# Antibody Fv variants against a Microcystis aeruginosa DUF2283 domain-containing protein

Target sequence: MYTGLGKLSIQSEKWRSGVVMFLNVKFCYEIQHFWAITSINIQSYLNFAKMIHALPQQDFWTAYDAKADILYINFYQPSLPADDSELTDNDVIIRYQADKIIGLSILNVSKIQSSQ

Starting Fv, numbered sequentially along each chain: VH: EVQLVESGGGLVQPKGSLKLSCAASGFDIGEYRMNWVRQAPGKGLEWVARIVVFGGKPVTYYADSVKDRFTISRDDSQSMLYLQMNNLKTEDTAMYYCVRSSDDYWGQGTSVTVSS VL: DIQMTQSPASLSASVGETVTITCRASGNSSGFGAWFQQKQGKSPQLLVYNINVLLDGVPSRFSGSGSGTQYSLKINSLQPEDFGSYYCQHNYFNPRTFGGGTKLEIK

Computed backbone of the complex, before any changes:
């Protein structure tokens, strides 16, 4: 029971600034008040779209904490509290509630891109 | 109803071996993360071992105090969890509990005494 | 490995009093703190998970709080049935570790 990236939100300014740039029309206006986009790499967002399209579940939301270098993926809205977790050998924490997978915490995100 | 029943405890000499069993009923053991936790007489709780299935393949984890001496395993068709304990030490004397991680289900425990 | 430092080791209080038990994790806990109660001669029982979420059936006089590396269990208006030992646990990843425990005695 695994889904990828999807629903985006600006509820936490700390770890959402990069993610919110492609929210619905309302949030696009608010993004302009936080920071300005002067250029964009379209191919990167096409690659992102391909990854989302290929996933079995497409209804989720994400938040990236740049200080901790952790990407949170949540399969429920609002997020559910975890009663257990498991760290895989891929630096992914699987979060559980009552044995349902409720989200993932992907650690060391910047190092995945550089060390694989 | 969920039940966990441990068995196989007893008196054993140092450097001996013992195999604990945990019979699970009321749920599919194959869908859960399973643990052994122990409690030495008059002491606190110590996590011992855990078994999880990722992609059909079991992954096991151990406390440093028991690593390379204890082996956790499961037989999902028989609804059983096991703990093979080798090269036992007096420090391994404890009540051993079978624990299902996502819910608060603990067995009654089985007592292991390692004494010459 | 994350070590859990629990205090106090023992605590004596009267019925109706409010008590607090604390735990400190030696590293980043990321919010996966739990509290267990163990009554004499019984298996432990989960009270609180995810720092502050009470398990169904746990009386509302129990509450969890905290952030970062430190969290606590508060018991308001102690009742006679609250006597026993309490353990915090880190369950963020392996190895899972328990605090040393707090023995709560009710006068």
């Amino acid at each position: 029971m695994y889904t990828g990236l999807g629903k985006l939100s600006i509820q936490s300014e700390k770890w959402r600034s990069g993610v919110v740039m492609f929210l619905n029309v309302k949030f696009c206006y608010e993004i302009q008040h936080f920071w300005a986009i002067t250029s964009i790499n379209i191919q990167s967002y096409l690659n992102f779209a391909k990854m989302i399209h290929a996933l079995p579940q497409q209804d989720f939301w994400t938040a990236y904490d740049a200080k901790a270098d952790i990407l949170y993926i949540n399969f429920y809205q609002p997020s559910l509290p975890a009663d257990d977790s498991e760290l895989t050998d891929n630096d992914v924490i699987i979060r559980y509630q009552a044995d349902k997978i409720i989200g993932l915490s992907i650690l060391n995100v910047s190092k995945i891109q550089s060390s694989q | 109803e969920v039940q966990l029943v441990e068995s196989g405890g007893g008196l054993v000499q140092p450097k001996g071996s013992l195999k604990l069993s945990c019979a699970a009923s009321g749920f599919d053991i194959g869908e859960y993360r399973m643990n052994w936790v122990r409690q030495a007489p008059g002491k606190g709780l110590e996590w011992v071992a855990r078994i999880v299935v990722f992609g059909g393949k079991p992954v096991t984890y151990y406390a440093d105090s028991v690593k390379d001496r204890f082996t956790i395993s499961r037989d999902d068709s028989q609804s059983m969890l096991y703990l093979q304990m080798n090269n036992l030490k007096t420090e391994d004397t404890a009540m051993y509990y079978c624990v299902r991680s996502s819910d608060d289900y603990w067995g009654q425990g089985t007592s292991v005494t390692v004494s010459s | 490995d994350i070590q859990m430092t629990q205090s106090p080791a023992s605590l004596s209080a009267s019925v109706g009093e409010t008590v607090t038990i604390t735990c400190r994790a030696s590293g980043n806990s990321s919010g996966f703190g739990a509290w267990f109660q163990q009554k004499q001669g019984k298996s432990p029982q989960l009270l609180v998970y995810n720092i502050n979420v009470l398990l169904d059936g746990v009386p509302s006089r129990f509450s969890g709080s905290g952030s970062g590396t430190q969290y606590s269990l508060k018991i308001n208006s102690l009742q006679p049935e609250d006597f026993g030992s309490y353990y915090c646990q880190h369950n963020y990843f392996n190895p899972r570790t328990f605090g040393g425990g707090t023995k709560l005695e009710i006068k």

All structures and effects described here came from computational prediction, and real binding may differ.

## Light-chain F93L

The short version for light-chain F93L: better predicted binding. In CDR-L3, phenylalanine had rested against target L87, whereas leucine reached both L87 and E86. The smaller, branched side chain may have fitted this stretch of strand more closely while staying hydrophobic. The variant became the template, the design on which subsequent mutations were made.

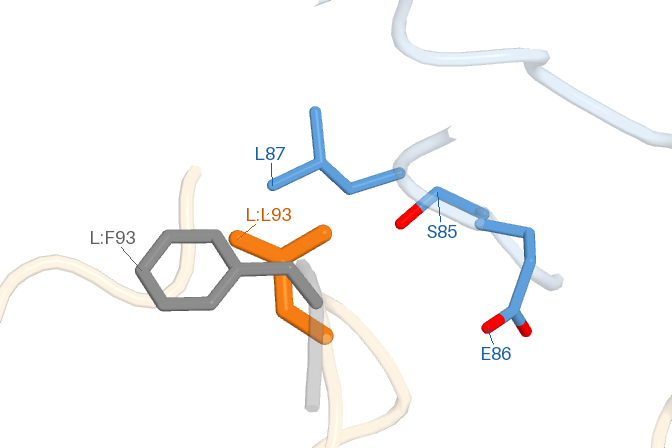
Light-chain F93L near target S85, E86 and L87, with the old side chain gray, the new one orange and target residues blue. Here and below, any dashes link polar atoms that lie close in one sampled model; only those that persist from model to model count as bonds in the text.

## Heavy-chain S101T and light-chain R96K

Heavy-chain S101T with light-chain R96K probably made no difference to modelled binding. In CDR-H3, position 101 traded a hydrogen bond to target D99 for packing against D84. In CDR-L3, lysine reproduced arginine's salt bridges to target D84 and E86 and its hydrogen bond to the S85 backbone, suggesting that either basic residue could serve there. The template was unchanged.

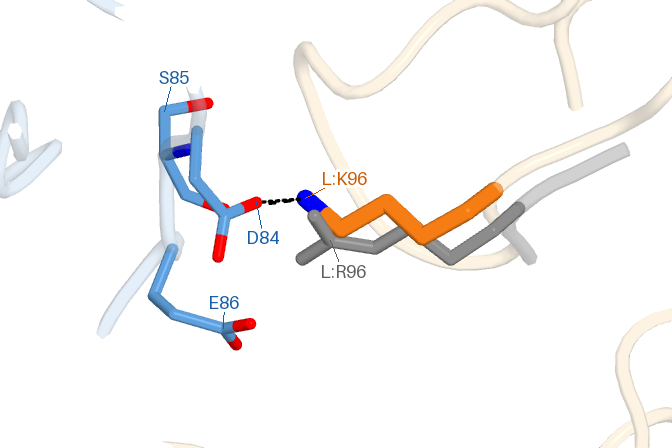
Light-chain R96K with target D84, S85 and E86.

## Heavy-chain Y32E and light-chain Y49L

As a result of heavy-chain Y32E and light-chain Y49L, predicted affinity was neither gained nor lost. The CDR-H1 tyrosine had lain against target D99, but glutamate found no stable partner. Framework leucine 49 touched only D83 of the target's P81–D83 stretch. Neighbouring light-chain N50 picked up contacts with target D83 and the A82 backbone, which may have compensated. Neither mutation was kept.

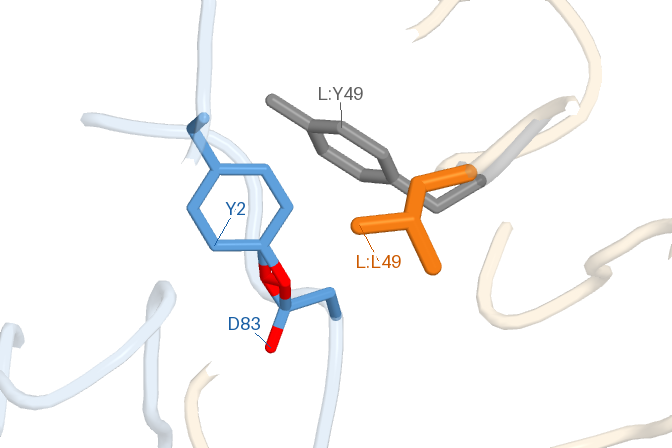
Light-chain Y49L with target Y2 and D83, the old binder overlaid on the new pose.

## Light-chain Y92D

The modelled interaction between the target and the light-chain Y92D variant was unaffected. This CDR-L3 position gave up packing against target I93 and formed a hydrogen bond to S85 instead. A polar contact apparently stood in for a hydrophobic one without any net advantage, and the template retained tyrosine.

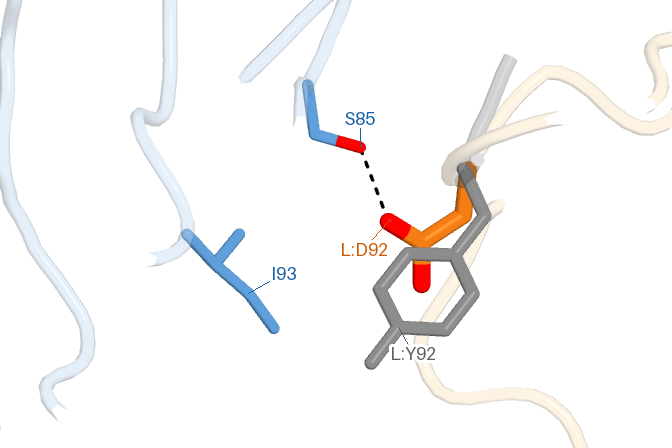
Light-chain Y92D beside target S85 and I93.

## Heavy-chain Y32G and light-chain N50V/Y92K

Against the target, heavy-chain Y32G with light-chain N50V/Y92K made for a much worse predicted binder. The original residues had touched target D99, P81 and I93, respectively. The variant could not be placed reliably on the target, so its contacts were unknown. Both tyrosines had been replaceable in earlier variants, leaving it unclear whether these particular substitutions or their combination caused the drop. All were discarded.

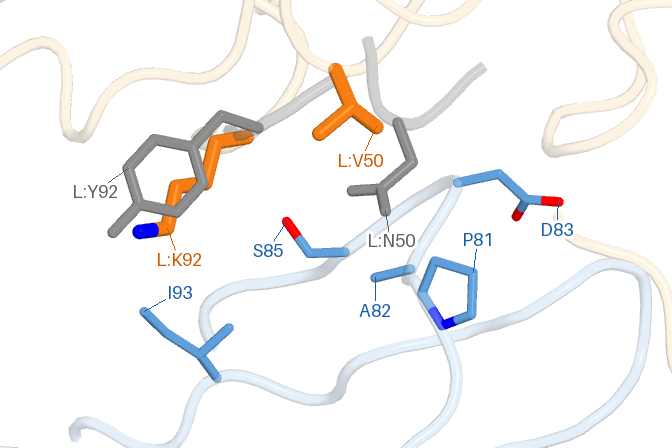
Light-chain N50V/Y92K with target P81, A82, D83, S85 and I93.

## Heavy-chain S102A and light-chain F32A/R96L

The short version for heavy-chain S102A with light-chain F32A/R96L: far worse expected binding. Heavy-chain S102 had hydrogen-bonded to target D83, light-chain F32 in CDR-L1 had covered A82 through S85, and light-chain R96 had paired with D84 and E86. No dependable bound structure emerged. Removing a hydroxyl, a ring and a positive charge together plausibly left this acidic stretch poorly matched, though no single mutation could be blamed. The template stood.

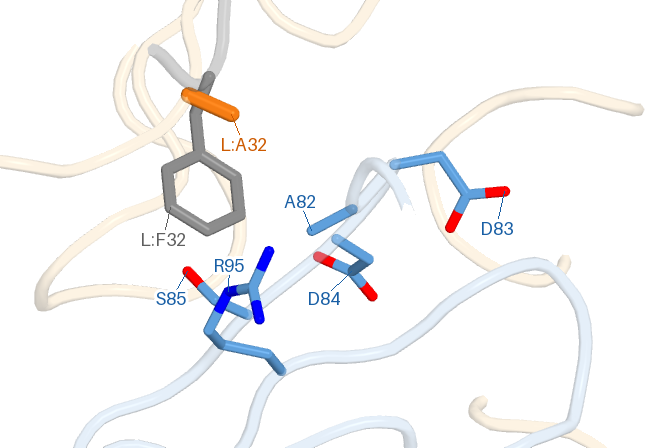
Light-chain F32A with target A82, D83, D84, S85 and R95.

## Heavy-chain Y32H/D104K

Heavy-chain Y32H/D104K was predicted to improve binding. Histidine formed a hydrogen bond to target D99, which tyrosine had only leaned against. In CDR-H3, D104 had placed a negative charge close to that same aspartate, and lysine removed the pairing without making a lasting contact of its own.

Either the new bond or relief of repulsion could have helped, despite the loss of the salt bridge from heavy-chain R33 to target D99 and of hydrogen bonds from heavy-chain S101 and S102. Both mutations entered the template.

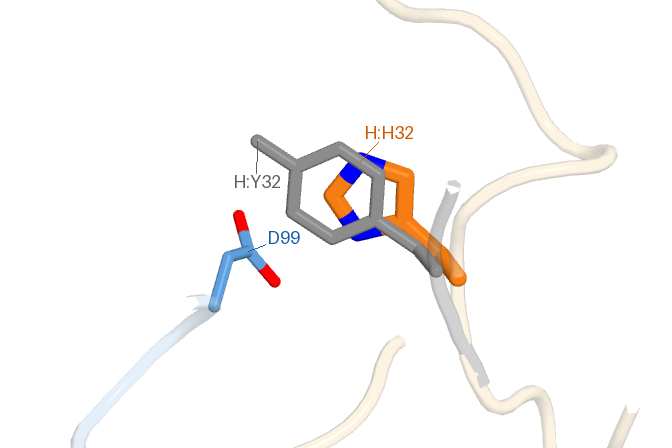
Heavy-chain Y32H next to target D99.

## Heavy-chain F54D

As a result of heavy-chain F54D, expected affinity stayed about level. The CDR-H2 ring had sat against target E86 and T88, while aspartate lost that packing and lay near the like charge of D89. A new salt bridge from heavy-chain R100 to target D99 and a restored hydrogen bond from heavy-chain S102 to D83 may have offset the cost. The mutation was not adopted.

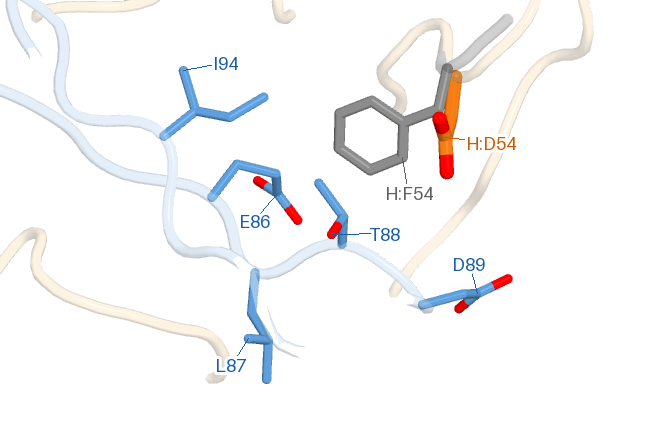
Heavy-chain F54D with target E86, L87, T88, D89 and I94.

## Heavy-chain F54G and light-chain N91R/N94L

With heavy-chain F54G and light-chain N91R/N94L, the predicted interaction suffered badly. Glycine lost the ring's contacts with target E86 and T88. In CDR-L3, R91 still bonded to the target D83 backbone and gained a bond to S85, but lost asparagine's contacts with D84. Leucine could not replace the hydrogen bond from light-chain N94 to target E86, and heavy-chain Y61 also lost its bond to that glutamate.

Since F54D had been tolerated, losing the ring alone seemed an insufficient explanation, and weaker polar pairing with target D84 and E86 may have contributed. The variant was dropped.

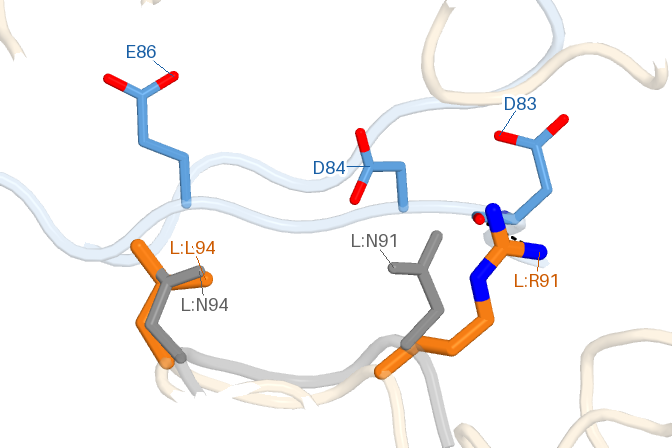
Light-chain N91R/N94L with target D83, D84 and E86.

## Light-chain Y92F/R96Y

Against the target, light-chain Y92F/R96Y was expected to make a far poorer binder. F92 still rested on target I93, although the backbone hydrogen bond to S85 now came from light-chain L93. Tyrosine at light-chain 96 hydrogen-bonded to target D84 and the S85 backbone, but could not form the salt bridges to D84 and E86. Position 92 had tolerated aspartate and position 96 lysine, so the missing positive charge was the likelier cause. Neither mutation was carried forward.

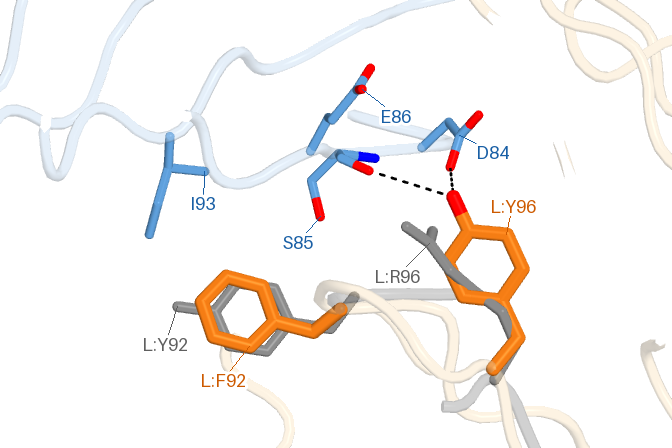
Light-chain Y92F/R96Y with target D84, S85, E86 and I93.

## Light-chain N91Y

The short version for light-chain N91Y: likely no change in computed binding. Asparagine had hydrogen-bonded to target D84 and the D83 backbone. Tyrosine bonded to the A82 backbone instead and spread across A82 through D84, while light-chain F32 lost contact with D83. The broader packing may simply have balanced what was lost, and asparagine stayed in the template.

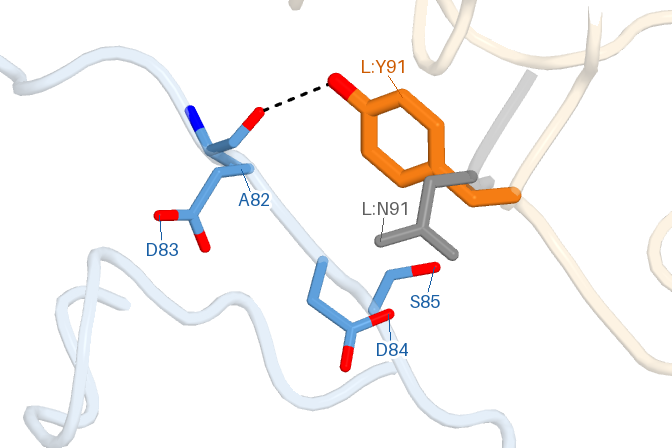
Light-chain N91Y with target A82 through S85.

## Light-chain F32E/V53K/R96K

Light-chain F32E/V53K/R96K was predicted to strengthen binding. Glutamate kept the phenylalanine's packing on target A82 through D84, gave up its contact with R95, and hydrogen-bonded to both the side chain and backbone of S85. In CDR-L2, K53 lost valine's contact with target P81 and had no regular partner. K96 held on to target D84 and the S85 backbone but no longer bridged to E86.

Light-chain N50 and N91 also gained hydrogen bonds to the target backbone at A82 and S85, respectively. This richer network may have outweighed the losses, which included the bond from heavy-chain H32 to target D99, but credit could not be divided among the mutations. The variant became the template.

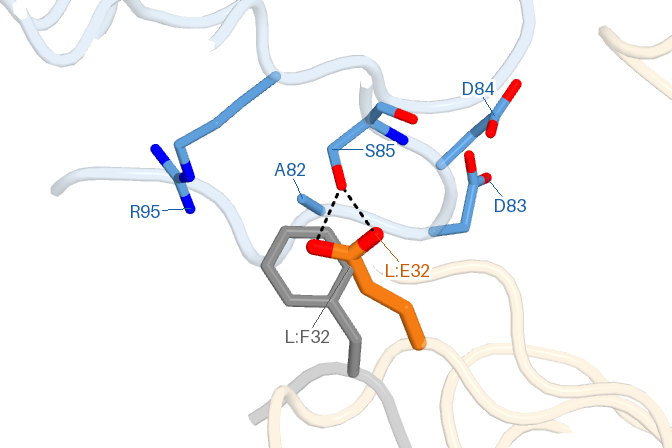
Light-chain F32E with target A82, D83, D84, S85 and R95.

## Light-chain S29I

As a result of light-chain S29I, computed affinity neither rose nor fell appreciably. Neither residue at this CDR-L1 position engaged the target consistently, so the added hydrophobic bulk presumably had nothing to bury against. Serine was retained.

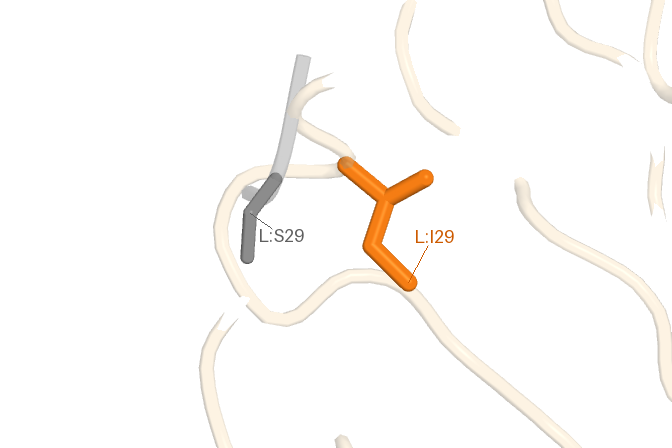
Light-chain S29I, with no target residue near enough to draw.

## Light-chain G31K

The predicted interaction between the target and the light-chain G31K variant was essentially unchanged. Glycine and lysine both only grazed target A82 from CDR-L1. The added charge found no acidic partner, and the mutation was set aside.

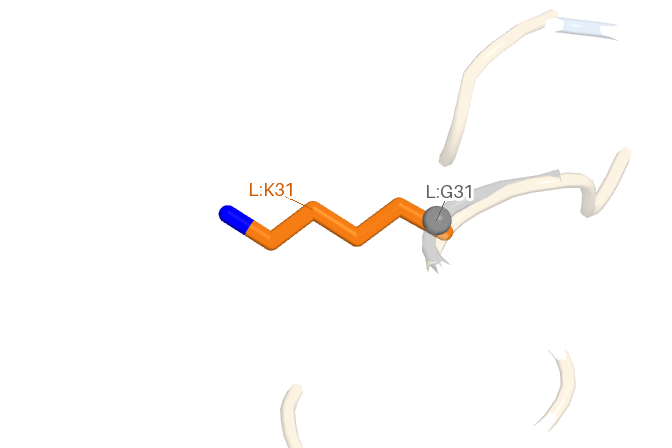
Light-chain G31K, with no target residue close enough to be shown.

## Heavy-chain R33Y/S102A

Against the target, heavy-chain R33Y/S102A made for a much weaker binder in the prediction. In CDR-H1, arginine had formed a salt bridge to target D84, rested on Y96 and bonded to the A98 backbone. Tyrosine touched target D84, Y96 and D99, but offered D84 only a neutral hydrogen bond. Alanine preserved serine's packing on target A98 and D99.

Losing arginine's charge was a plausible cause, even though heavy-chain K104 gained a salt bridge to target D84. However, S102A had also appeared in an earlier variant that fared badly and could not be ruled out. Both mutations were rejected.

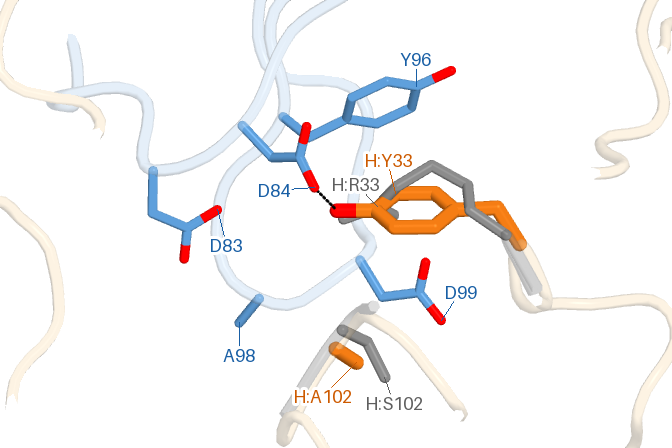
Heavy-chain R33Y/S102A with target D83, D84, Y96, A98 and D99.

## Light-chain K53T

The short version for light-chain K53T: worse predicted binding. Lysine had made no persistent contact, and threonine merely brushed target P81, so direct contacts did not explain the decline. Light-chain E32 lost its packing on target A82 through D84, while light-chain Y49 gained contact with P81 and A82. Lysine may have helped indirectly, through local positioning or longer-range attraction to the acidic surface. It remained in the template.

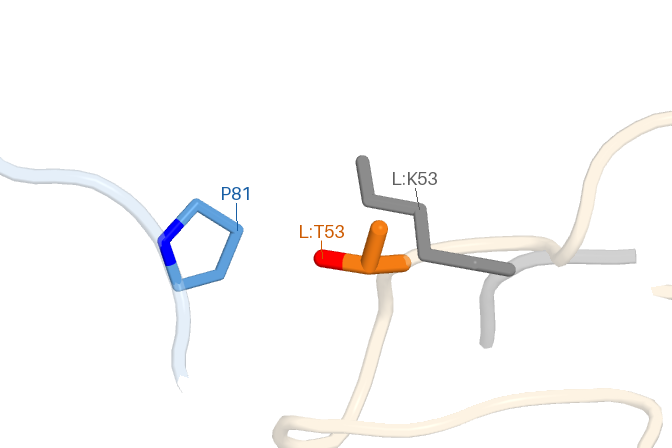
Light-chain K53T near target P81.

## Light-chain G31Q

Light-chain G31Q probably left modelled binding as it was. Glutamine skimmed target P81 as well as A82, and light-chain N50 gained contact with P81. As with lysine here, a longer side chain seemed too peripheral to matter. Glycine was kept.

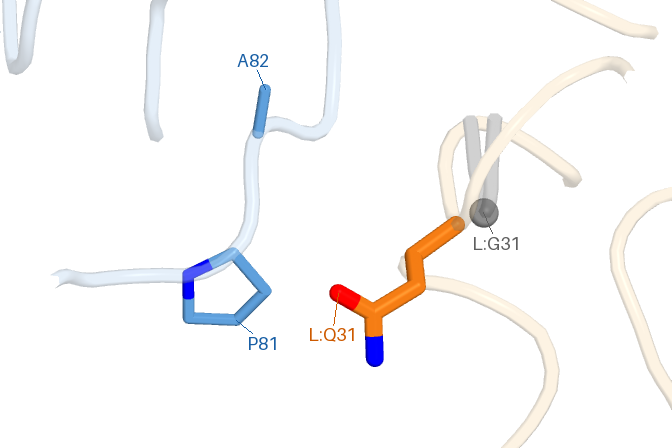
Light-chain G31Q near target P81 and A82.

## Light-chain Y49N

As a result of light-chain Y49N, no affinity was predicted to be gained or lost. The framework tyrosine had been only marginally in contact with target D83, whereas asparagine packed against it and formed a hydrogen bond. Heavy-chain K104 also bonded to the target D83 backbone. These additions brought no evident benefit, perhaps because they replaced similar bonds to water. The template did not change.

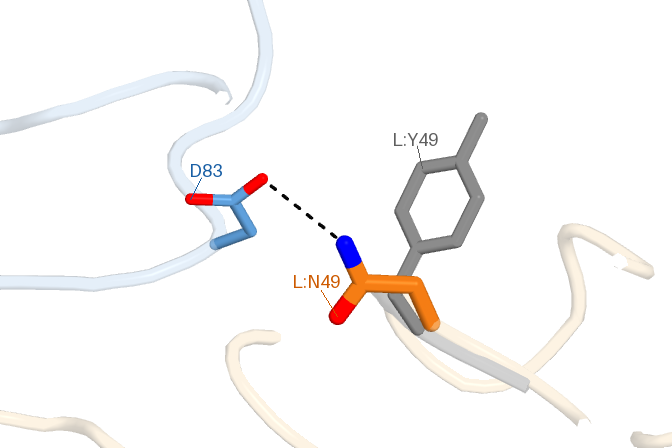
Light-chain Y49N beside target D83.

## Resulting design

The best design overall was the light-chain F32E/V53K/R96K variant, which also carried light-chain F93L and heavy-chain Y32H/D104K. It was predicted to bind far better than the starting Fv, with moderate confidence in the modelled interface.

Final sequence: VH: EVQLVESGGGLVQPKGSLKLSCAASGFDIGEHRMNWVRQAPGKGLEWVARIVVFGGKPVTYYADSVKDRFTISRDDSQSMLYLQMNNLKTEDTAMYYCVRSSDKYWGQGTSVTVSS VL: DIQMTQSPASLSASVGETVTITCRASGNSSGEGAWFQQKQGKSPQLLVYNINKLLDGVPSRFSGSGSGTQYSLKINSLQPEDFGSYYCQHNYLNPKTFGGGTKLEIK

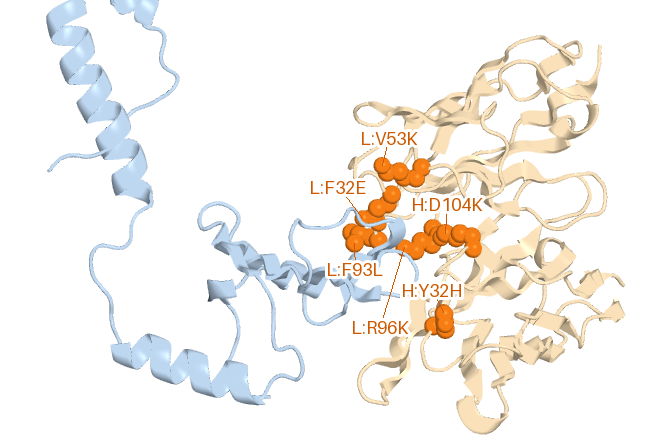
The whole final complex, with the target pale blue, the binder pale orange and side chains that differ from the start as orange spheres.

## What the predictions favored against this target

The predictions favored positive charge facing the target's acidic D83–E86 strand. Heavy-chain R33, heavy-chain R50 and light-chain K96 converged on target D84, with R50 also bridging to E86. Light-chain 96 accepted arginine or lysine, while heavy-chain R50 was never varied.

They also favored hydrogen bonds along the target backbone. Light-chain E32, N91, L93 and K96 gathered around target S85, and light-chain N50 bonded to A82. Glutamate at light-chain 32 showed that an acidic side chain could fit when it had suitable partners. Hydrophobic packing flanked this polar core, with leucine preferred over phenylalanine at light-chain 93 against target L87 and I93, and heavy-chain F54 resting on I94.

At the edges, the predictions preferred lysine to threonine at light-chain 53, and the heavy-chain H32/K104 pair to the original tyrosine and aspartate near target D99. The substitutions tried at light-chain 29, 31 and 49 offered no gain.

The main things to avoid were neutral replacements at heavy-chain 33 or light-chain 96, and stripping several contacts at once, particularly around target D84 and E86. These warnings rested on combined mutations, so the cost of each individual change remained uncertain.